# Substitutions in a nanobody against a Rhizobium deaminating enzyme

This site mixes charged and nonpolar groups at close quarters. Its helices carry carboxylates, arginine and lysine among leucine and methionine, so a binder must cover greasy patches while compensating nearby charges for the water they lose. The target is a glycine/D-amino acid oxidase-like deaminating enzyme from Rhizobium, possibly just one domain of it.

Target sequence: MALHLWTKPVTVEARATGGRIRIPSPDRALEYMMNEWPTLEEGQAYKEAKQAMLDAAEGNIDPESARQAFIAALEEGEVYVFDK

Starting nanobody (VHH): QVQLQESGGGLVQPGGSLRLSCAASGSISSMGYMGWYRQDPGKGRELVALIFRAGNLEYAGSVKGRFTISRDNAKNTVYLEMSSLKPEDTAVYYCNAVRFDDDGYPTKFWGQGTQVTVSS

Backbone model:
């Protein structure tokens, strides 16, 4: 099974530690969204990004489109993103 | 290298039930997520269900309410309980596991698949 990596990883702030979380692929983004999402609210951008991560992990959409959907969800959740 | 082996597939009538098992050759507690995909001949693989390390679940809309994913970390096994089976559930079901390294890069493991056929 081919891996669908982002040419440019998404790096987010880990508010609890002040550290950085490097997210290089839709698979890791999905895990982050399901395990580590910092809020209880799941808005429209979150729902769209979750579907985009699932689709991209299967090669069903363009990886860059999935990356942008993920960034939109992070912005909706007020998660700081380094070097967009 | 983790090996995954599916079992529990077979022929069942519409409305019937099956339980699939996916036995791993090593610990599953460190996997970021595991789950089930299915595939008809000539098509891509379709997500069925995922279970994440923290216990969160994801289901395809077409199986929600009918299928239940679960795991037993002591037995290194993931299960798919299928009920109210329909002919459109006919497929080869594949177990999948994904582990992430410290930098977030995935390694994916796949089983060889088990056939589920729902037919009168």
């Amino acid at each position: 099974m081919a891996l669908h990596l982002w040419t440019k990883p998404v790096t987010v702030e880990a508010r609890a530690t002040g550290g950085r979380i490097r997210i290089p692929s839709p698979d890791r983004a999905l895990e982050y969204m399901m395990n580590e999402w910092p809020t209880l609210e799941e808005g429209q951008a979150y729902k769209e990004a979750k579907q985009a991560m699932l689709d991209a992990a299967e090669g069903n959409i363009d990886p860059e489109s999935a990356r942008q959907a993920f960034i939109a969800a992070l912005e909706e959740g007020e998660v700081y993103v380094f070097d967009k | 290298q983790v090996q995954l082996q599916e079992s529990g597939g077979g022929l069942v009538q519409p409305g019937g039930s099956l339980r699939l098992s996916c036995a791993a050759s090593g610990s599953i507690s460190s996997m970021g997520y595991m789950g089930w995909y299915r595939q008809d001949p000539g098509k891509g693989r379709e997500l069925v269900a995922l279970i994440f390390r923290a216990g969160n679940l994801e289901y395809a809309g077409s199986v929600k309410g009918r299928f239940t994913i679960s795991r037993d970390n002591a037995k290194n096994t993931v299960y798919l309980e299928m009920s109210s089976l329909k002919p459109e559930d006919t497929a080869v079901y594949y177990c999948n596991a994904v582990r992430f390294d410290d930098d977030g890069y995935p390694t994916k493991f796949w089983g060889q698949g088990t056939q589920v056929t729902v037919s009168s």

All structures and outcomes here are computed, and none has been checked by experiment. Numbering runs sequentially along each chain and follows no antibody scheme. Each round alters the parent sequence, the best design so far, and is judged against it.

1. Gly32→Asn in CDR1 accompanies Glu58→Trp in CDR2. The glycine grazes target Glu31 and Asn35, while binder Glu58 forms a salt bridge with target Lys50. The pair underperforms in silico. Asn32 hydrogen-bonds to target Glu31 and Trp58 rests on target Leu54, but the Lys50 bridge disappears, as does one between binder Arg53 and Glu31. The lost charge pairs probably outweigh the gains.

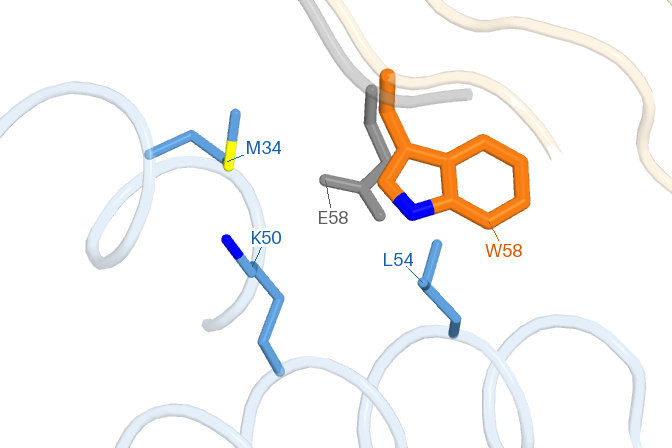
Glu58→Trp with target Met34, Lys50 and Leu54, showing the old side chain in gray, the new in orange and target residues in blue. Here and below, any dashes link polar atoms that lie close in one sampled model; the discussion ignores those that don't recur across predictions.

2. Tyr105→Gln replaces a CDR3 ring that lies against target Leu5, Arg22 and Pro24 and hydrogen-bonds to Arg22. The substitution is predicted to be deleterious. Glutamine only brushes those residues, apparently giving up the ring's packing without securing a polar partner in return.

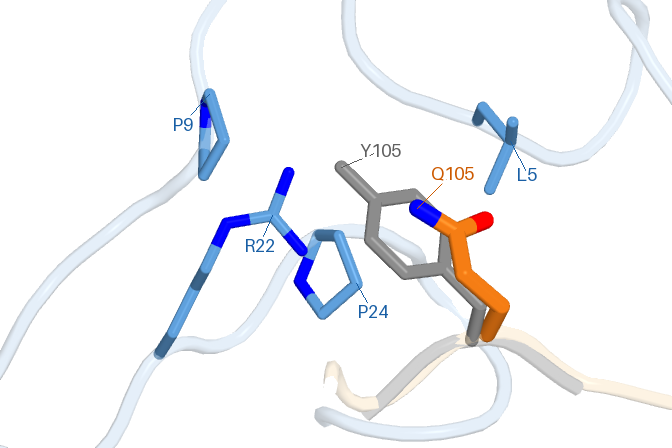
Tyr105→Gln with target Leu5, Pro9, Arg22 and Pro24.

3. Phe100→Tyr and Asp103→Gln both alter CDR3. The phenylalanine sits against target Asp27, Arg28 and Glu31, and the aspartate skims target Arg22 and Pro24. The calculation strongly disfavors the pair. Tyr100 adds a hydrogen bond to the Asp27 backbone, and the Gln103 backbone bonds to Arg22. However, binder Pro106 leaves Asp27 and binder Lys108 loses its bond to target Ala57, suggesting that the loop sits less comfortably.

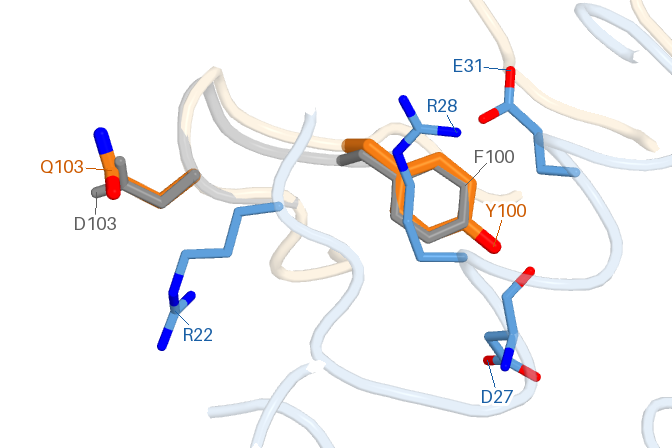
Phe100→Tyr and Asp103→Gln with target Arg22, Asp27, Arg28 and Glu31.

4. Gly104→Glu is combined with Pro106→Lys in CDR3. The glycine lightly touches target Arg22, Pro24, Ser25 and Arg28, while the proline rests on target Leu5 and Asp27. Together they are predicted to destabilize the complex greatly. Glu104 and Lys106 make backbone hydrogen bonds with target Leu3 and Met1, respectively, and Lys106 pairs with Asp27. Yet the nanobody shifts, separating its Tyr37 from target Glu58 and its Phe52 from target Glu31, which may cost more than the new bonds repay.

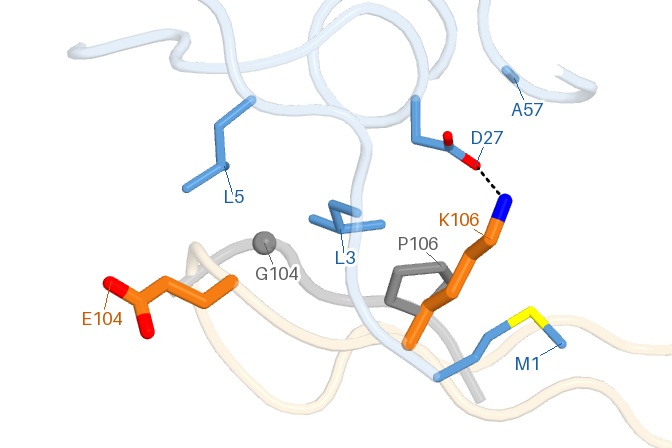
Gly104→Glu and Pro106→Lys with target Met1, Leu3, Leu5, Asp27 and Ala57, the old binder overlaid on the new pose.

5. Asp103→Glu lengthens an acidic side chain at the fringe of target Arg22 and Pro24. The change is predicted to be neutral, so the starting design remains the parent sequence. Glutamate stays just as peripheral, suggesting that extra reach alone achieves little.

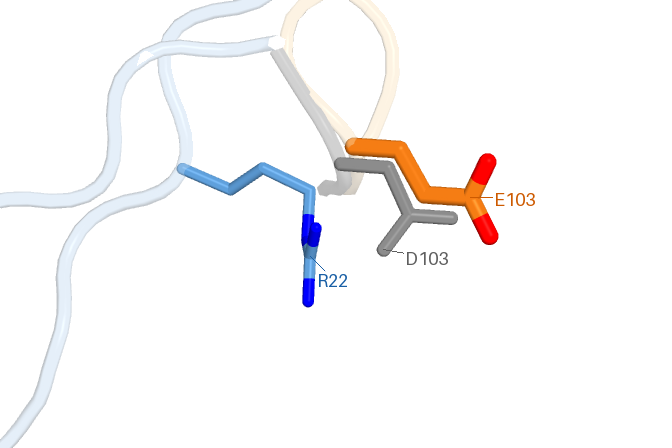
Asp103→Glu with target Arg22.

6. Ala54→Gly in CDR2 joins Tyr105→Asp. The alanine scarcely meets target Asn35, whereas the tyrosine covers target Leu5, Arg22 and Pro24. In silico the variant roughly matches the parent sequence, which stays. Asp105 forms a salt bridge with Arg22 and the Gly54 backbone bonds to Asn35, while binder Tyr37 loses target Glu58. The new polar contacts may offset the missing ring in a way glutamine does not.

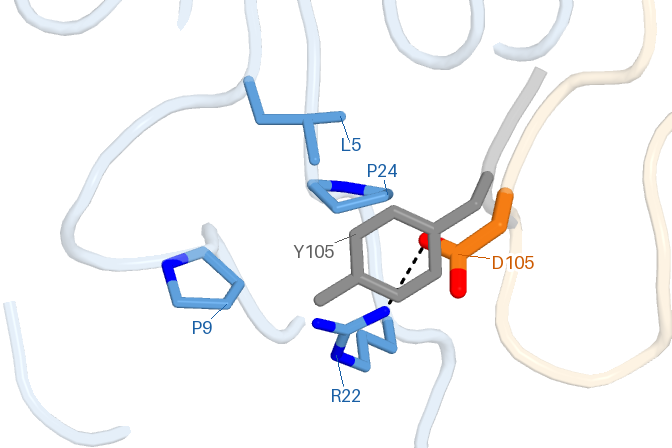
Tyr105→Asp with target Leu5, Pro9, Arg22 and Pro24.

7. Phe100→Pro comes with Lys108→Arg, also in CDR3. The ring spans target Asp27, Arg28 and Glu31, and the lysine pairs with Asp27 and bonds to the backbone of target Ala57. The result is computed to be highly unfavorable. Pro100 reaches only Glu31, and Arg108 keeps the salt bridge but loses Ala57. Reduced packing and proline's backbone constraint are plausible causes, though neither substitution is tested alone.

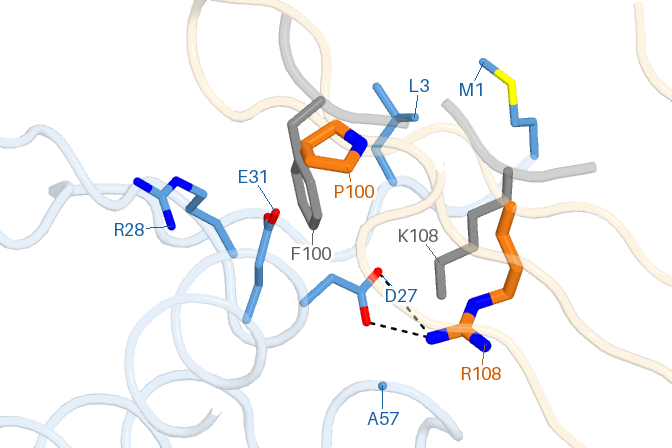
Phe100→Pro and Lys108→Arg with target Met1, Leu3, Asp27, Arg28, Glu31 and Ala57.

8. Asp103→Glu returns alongside Lys108→Glu. The aspartate hardly reaches target Arg22, while the lysine engages target Asp27 and Ala57. This variant outperforms in silico and becomes the parent sequence. Glu103 now forms a salt bridge with Arg22, Glu108 grazes target Met1 and Leu3, and binder Gly32 and Arg53 gain backbone bonds to target Asn35. Since Glu103 alone is neutral, the charge reversal appears necessary to the gain, perhaps by letting the binder settle differently once released from Asp27.

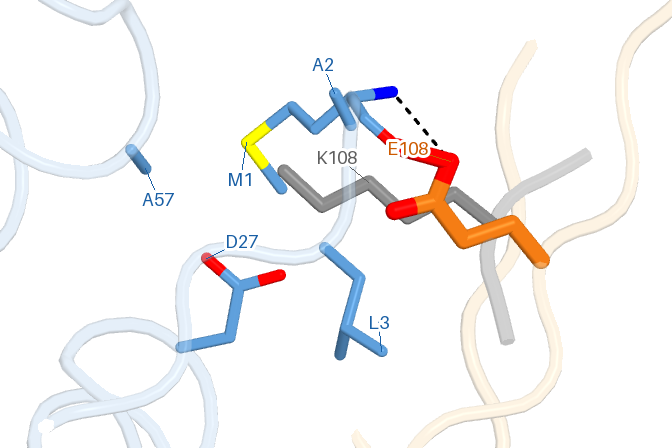
Lys108→Glu with target Met1, Ala2, Leu3, Asp27 and Ala57.

9. Arg53→Leu changes a CDR2 residue that pairs with target Glu31 and leans on target Asn35. Leucine is disfavored by the calculation. Only the backbone bond to Asn35 survives, which suggests that arginine's charge and reach suit this acidic helix.

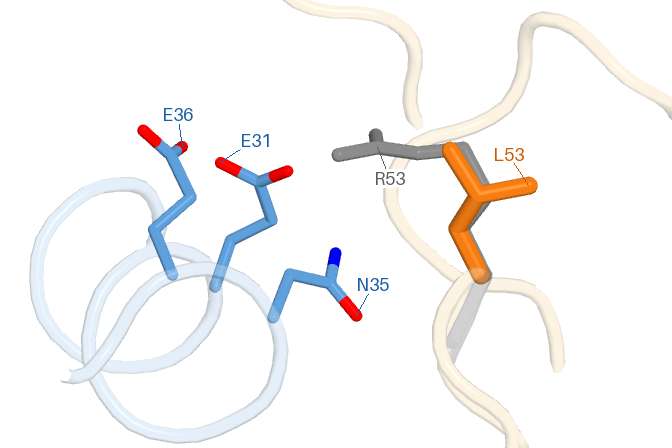
Arg53→Leu with target Glu31, Asn35 and Glu36.

10. Met31→Phe and Tyr33→Trp enlarge CDR1 side chains. The methionine has no lasting target contact, and the tyrosine touches and hydrogen-bonds to target Asp27. The predicted effect is neutral, and neither is kept. Phe31 remains unengaged, while Trp33 lies against target Asp27 and Glu31 without the hydrogen bond, possibly an even trade.

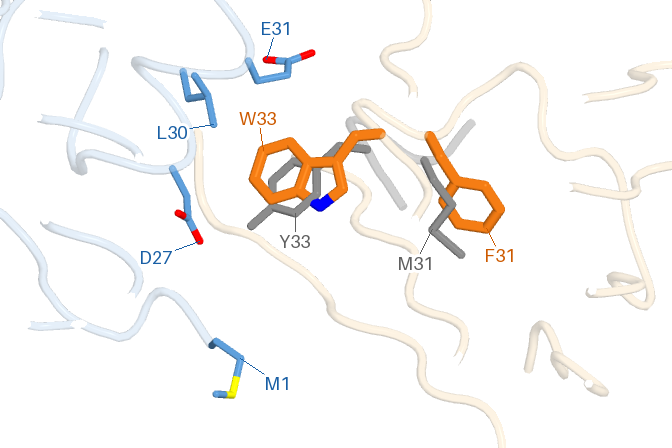
Met31→Phe and Tyr33→Trp with target Met1, Asp27, Leu30 and Glu31.

11. Pro106→Ala replaces a proline that now rests on target Leu3. Alanine is predicted to stabilize the complex and is carried forward. It merely brushes target Asp27, so the contacts do not explain the gain. Freeing the backbone from proline's ring is one possibility.

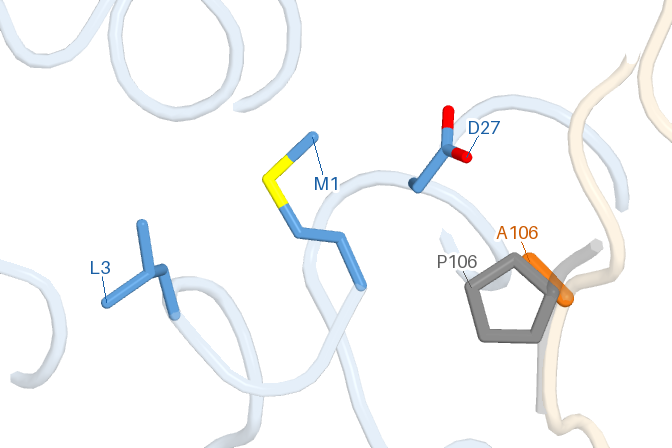
Pro106→Ala with target Met1, Leu3 and Asp27.

12. Asn56→Gly in CDR2 is paired with Phe100→His. The asparagine touches target Met34 and bonds to its backbone, and the phenylalanine covers target Asp27, Arg28 and Glu31. The calculation favors the pair, and both enter the parent sequence. His100 preserves the packing and hydrogen-bonds to Asp27, which binder Tyr33 releases. Gly56 largely withdraws from Met34, and binder Ala106 settles on target Leu3. A polar ring plausibly suits this charged patch, although the credit cannot be divided.

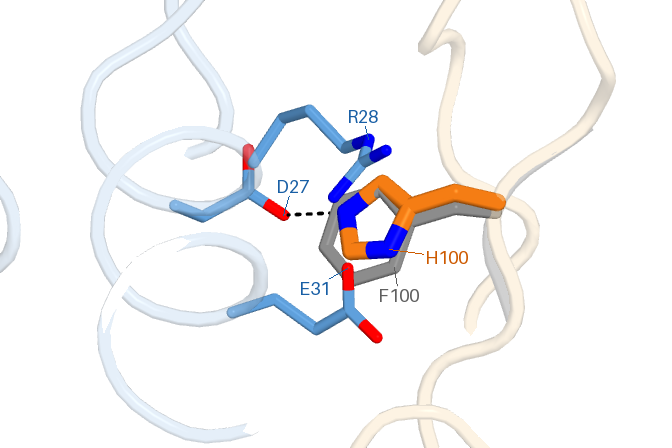
Phe100→His with target Asp27, Arg28 and Glu31.

13. Phe52→Ile and His100→Asp replace two rings. Phe52, in CDR2, lies on target Leu30, Glu31 and Met34, and His100 on target Asp27, Arg28 and Glu31. The combination is predicted to be severely deleterious. No reliable binding arrangement emerges, so new contacts cannot be assigned. Lost aromatic packing and repulsion between carboxylates could both contribute.

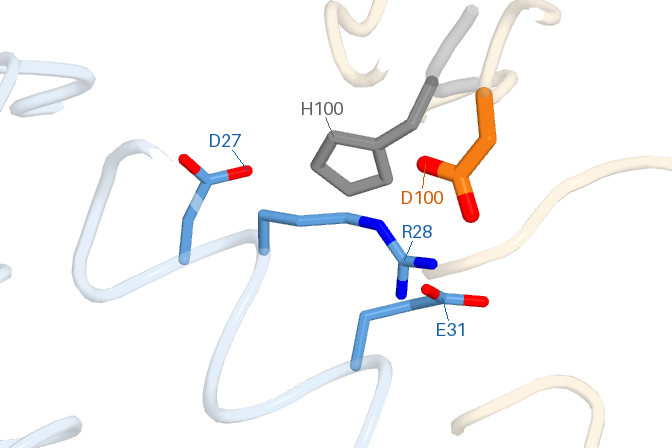
His100→Asp with target Asp27, Arg28 and Glu31, the variant overlaid on the earlier design's pose.

14. Gly104→Ala adds a methyl group where CDR3 skims target Arg22, Pro24, Ser25 and Arg28. It underperforms in silico by a wide margin. Alanine just reaches Pro24, binder Glu103 loses a backbone bond to Arg22, and binder Tyr105 leaves target Leu5. The cost seems to lie in disturbing these neighbors.

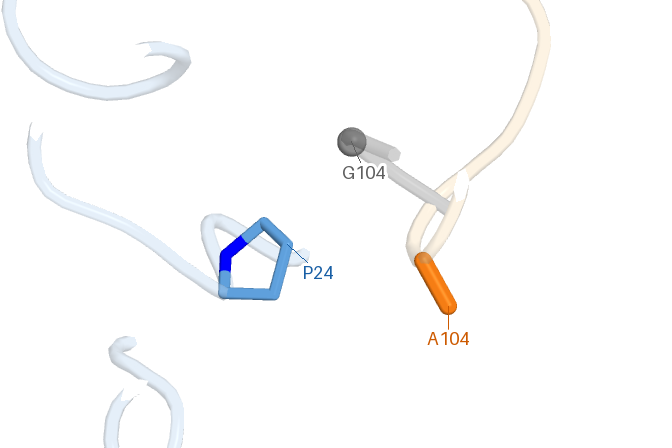
Gly104→Ala with target Pro24, the old binder overlaid on the new pose.

15. Gly104→Pro alters the same lightly touching glycine, while Ala106→Arg replaces a contact with target Leu3. The pair is computed to be neutral and is not adopted. Pro104 makes no persistent contact, but Arg106 keeps Leu3, bonds to the backbone of target Met1 and pairs with target Asp27. These gains may balance the bonds to target Arg22 that binder Glu103 and Tyr105 lose.

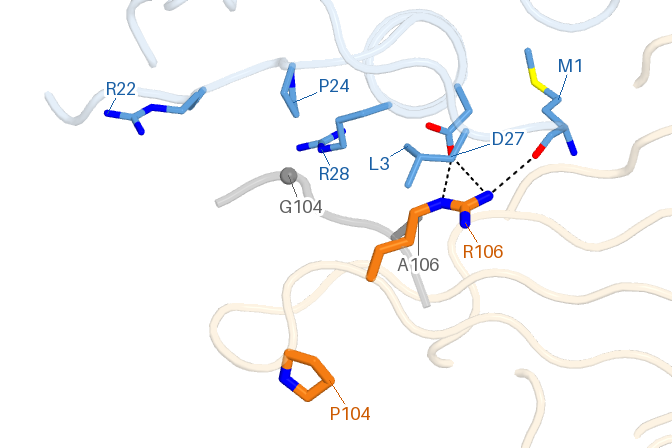
Gly104→Pro and Ala106→Arg with target Met1, Leu3, Arg22, Pro24, Asp27 and Arg28.

16. His100→Asn accompanies Glu108→Ile. The histidine bonds to target Asp27 and covers its neighbors, while the glutamate now bonds to the backbone of target Met1 and touches target Leu3. The calculation heavily disfavors this variant. Asn100 retains target Arg28 and bonds to target Glu31 but leaves Asp27, and Ile108 makes only glancing contact. Loosening at both positions may explain the drop.

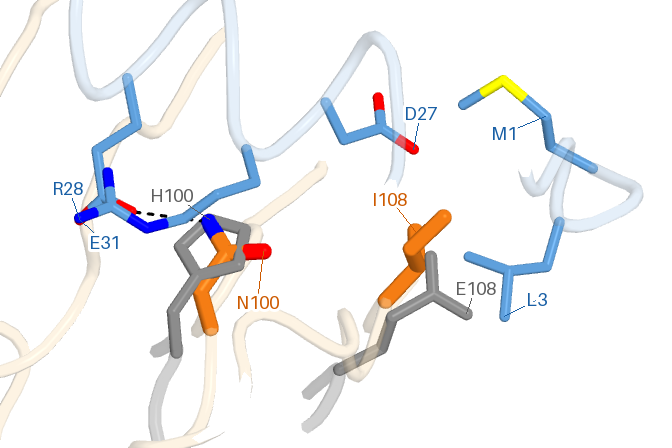
His100→Asn and Glu108→Ile with target Met1, Leu3, Asp27, Arg28 and Glu31.

The best design overall comes from round 12 and carries Asn56→Gly, Phe100→His, Asp103→Glu, Pro106→Ala and Lys108→Glu. It far outperforms the starting nanobody in silico, with a confidently modelled interface.

Final sequence: QVQLQESGGGLVQPGGSLRLSCAASGSISSMGYMGWYRQDPGKGRELVALIFRAGGLEYAGSVKGRFTISRDNAKNTVYLEMSSLKPEDTAVYYCNAVRHDDEGYATEFWGQGTQVTVSS

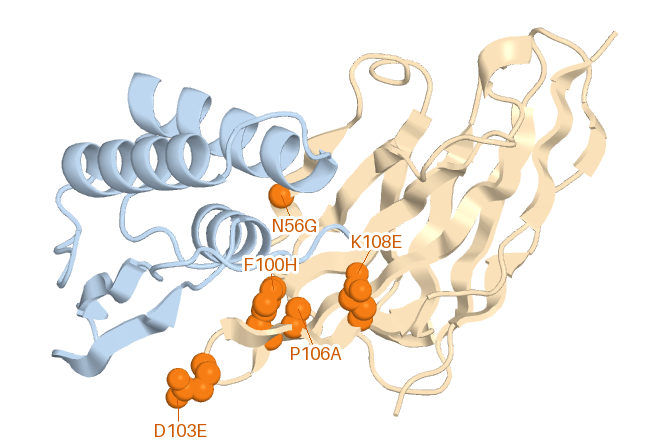
The final complex, with the target pale blue, the binder pale orange and side chains that differ from the start as orange spheres.

Against this target, the predictions favor rings laid along the helix running from Asp27 to Asn35. Binder Phe52 covers target Leu30, Glu31 and Met34, while binder His100 combines packing with a hydrogen bond to Asp27. Tyrosine, proline, aspartate and asparagine at position 100 all appear in strongly disfavored variants, though always beside another substitution. Around these rings, the favored design matches charges, setting binder Arg53 against target Glu31 and binder Glu58 against target Lys50.

Elsewhere in CDR3, the predictions favor glutamates at 103 and 108 together, glycine at 104, alanine at 106, and a tyrosine at 105 that reaches target Leu5 and Arg22. They argue against leucine at 53, and against replacing Gly104 or Tyr105 without compensating contacts. Extra salt bridges are no guarantee of a computed gain, so each is best weighed against the contacts it displaces.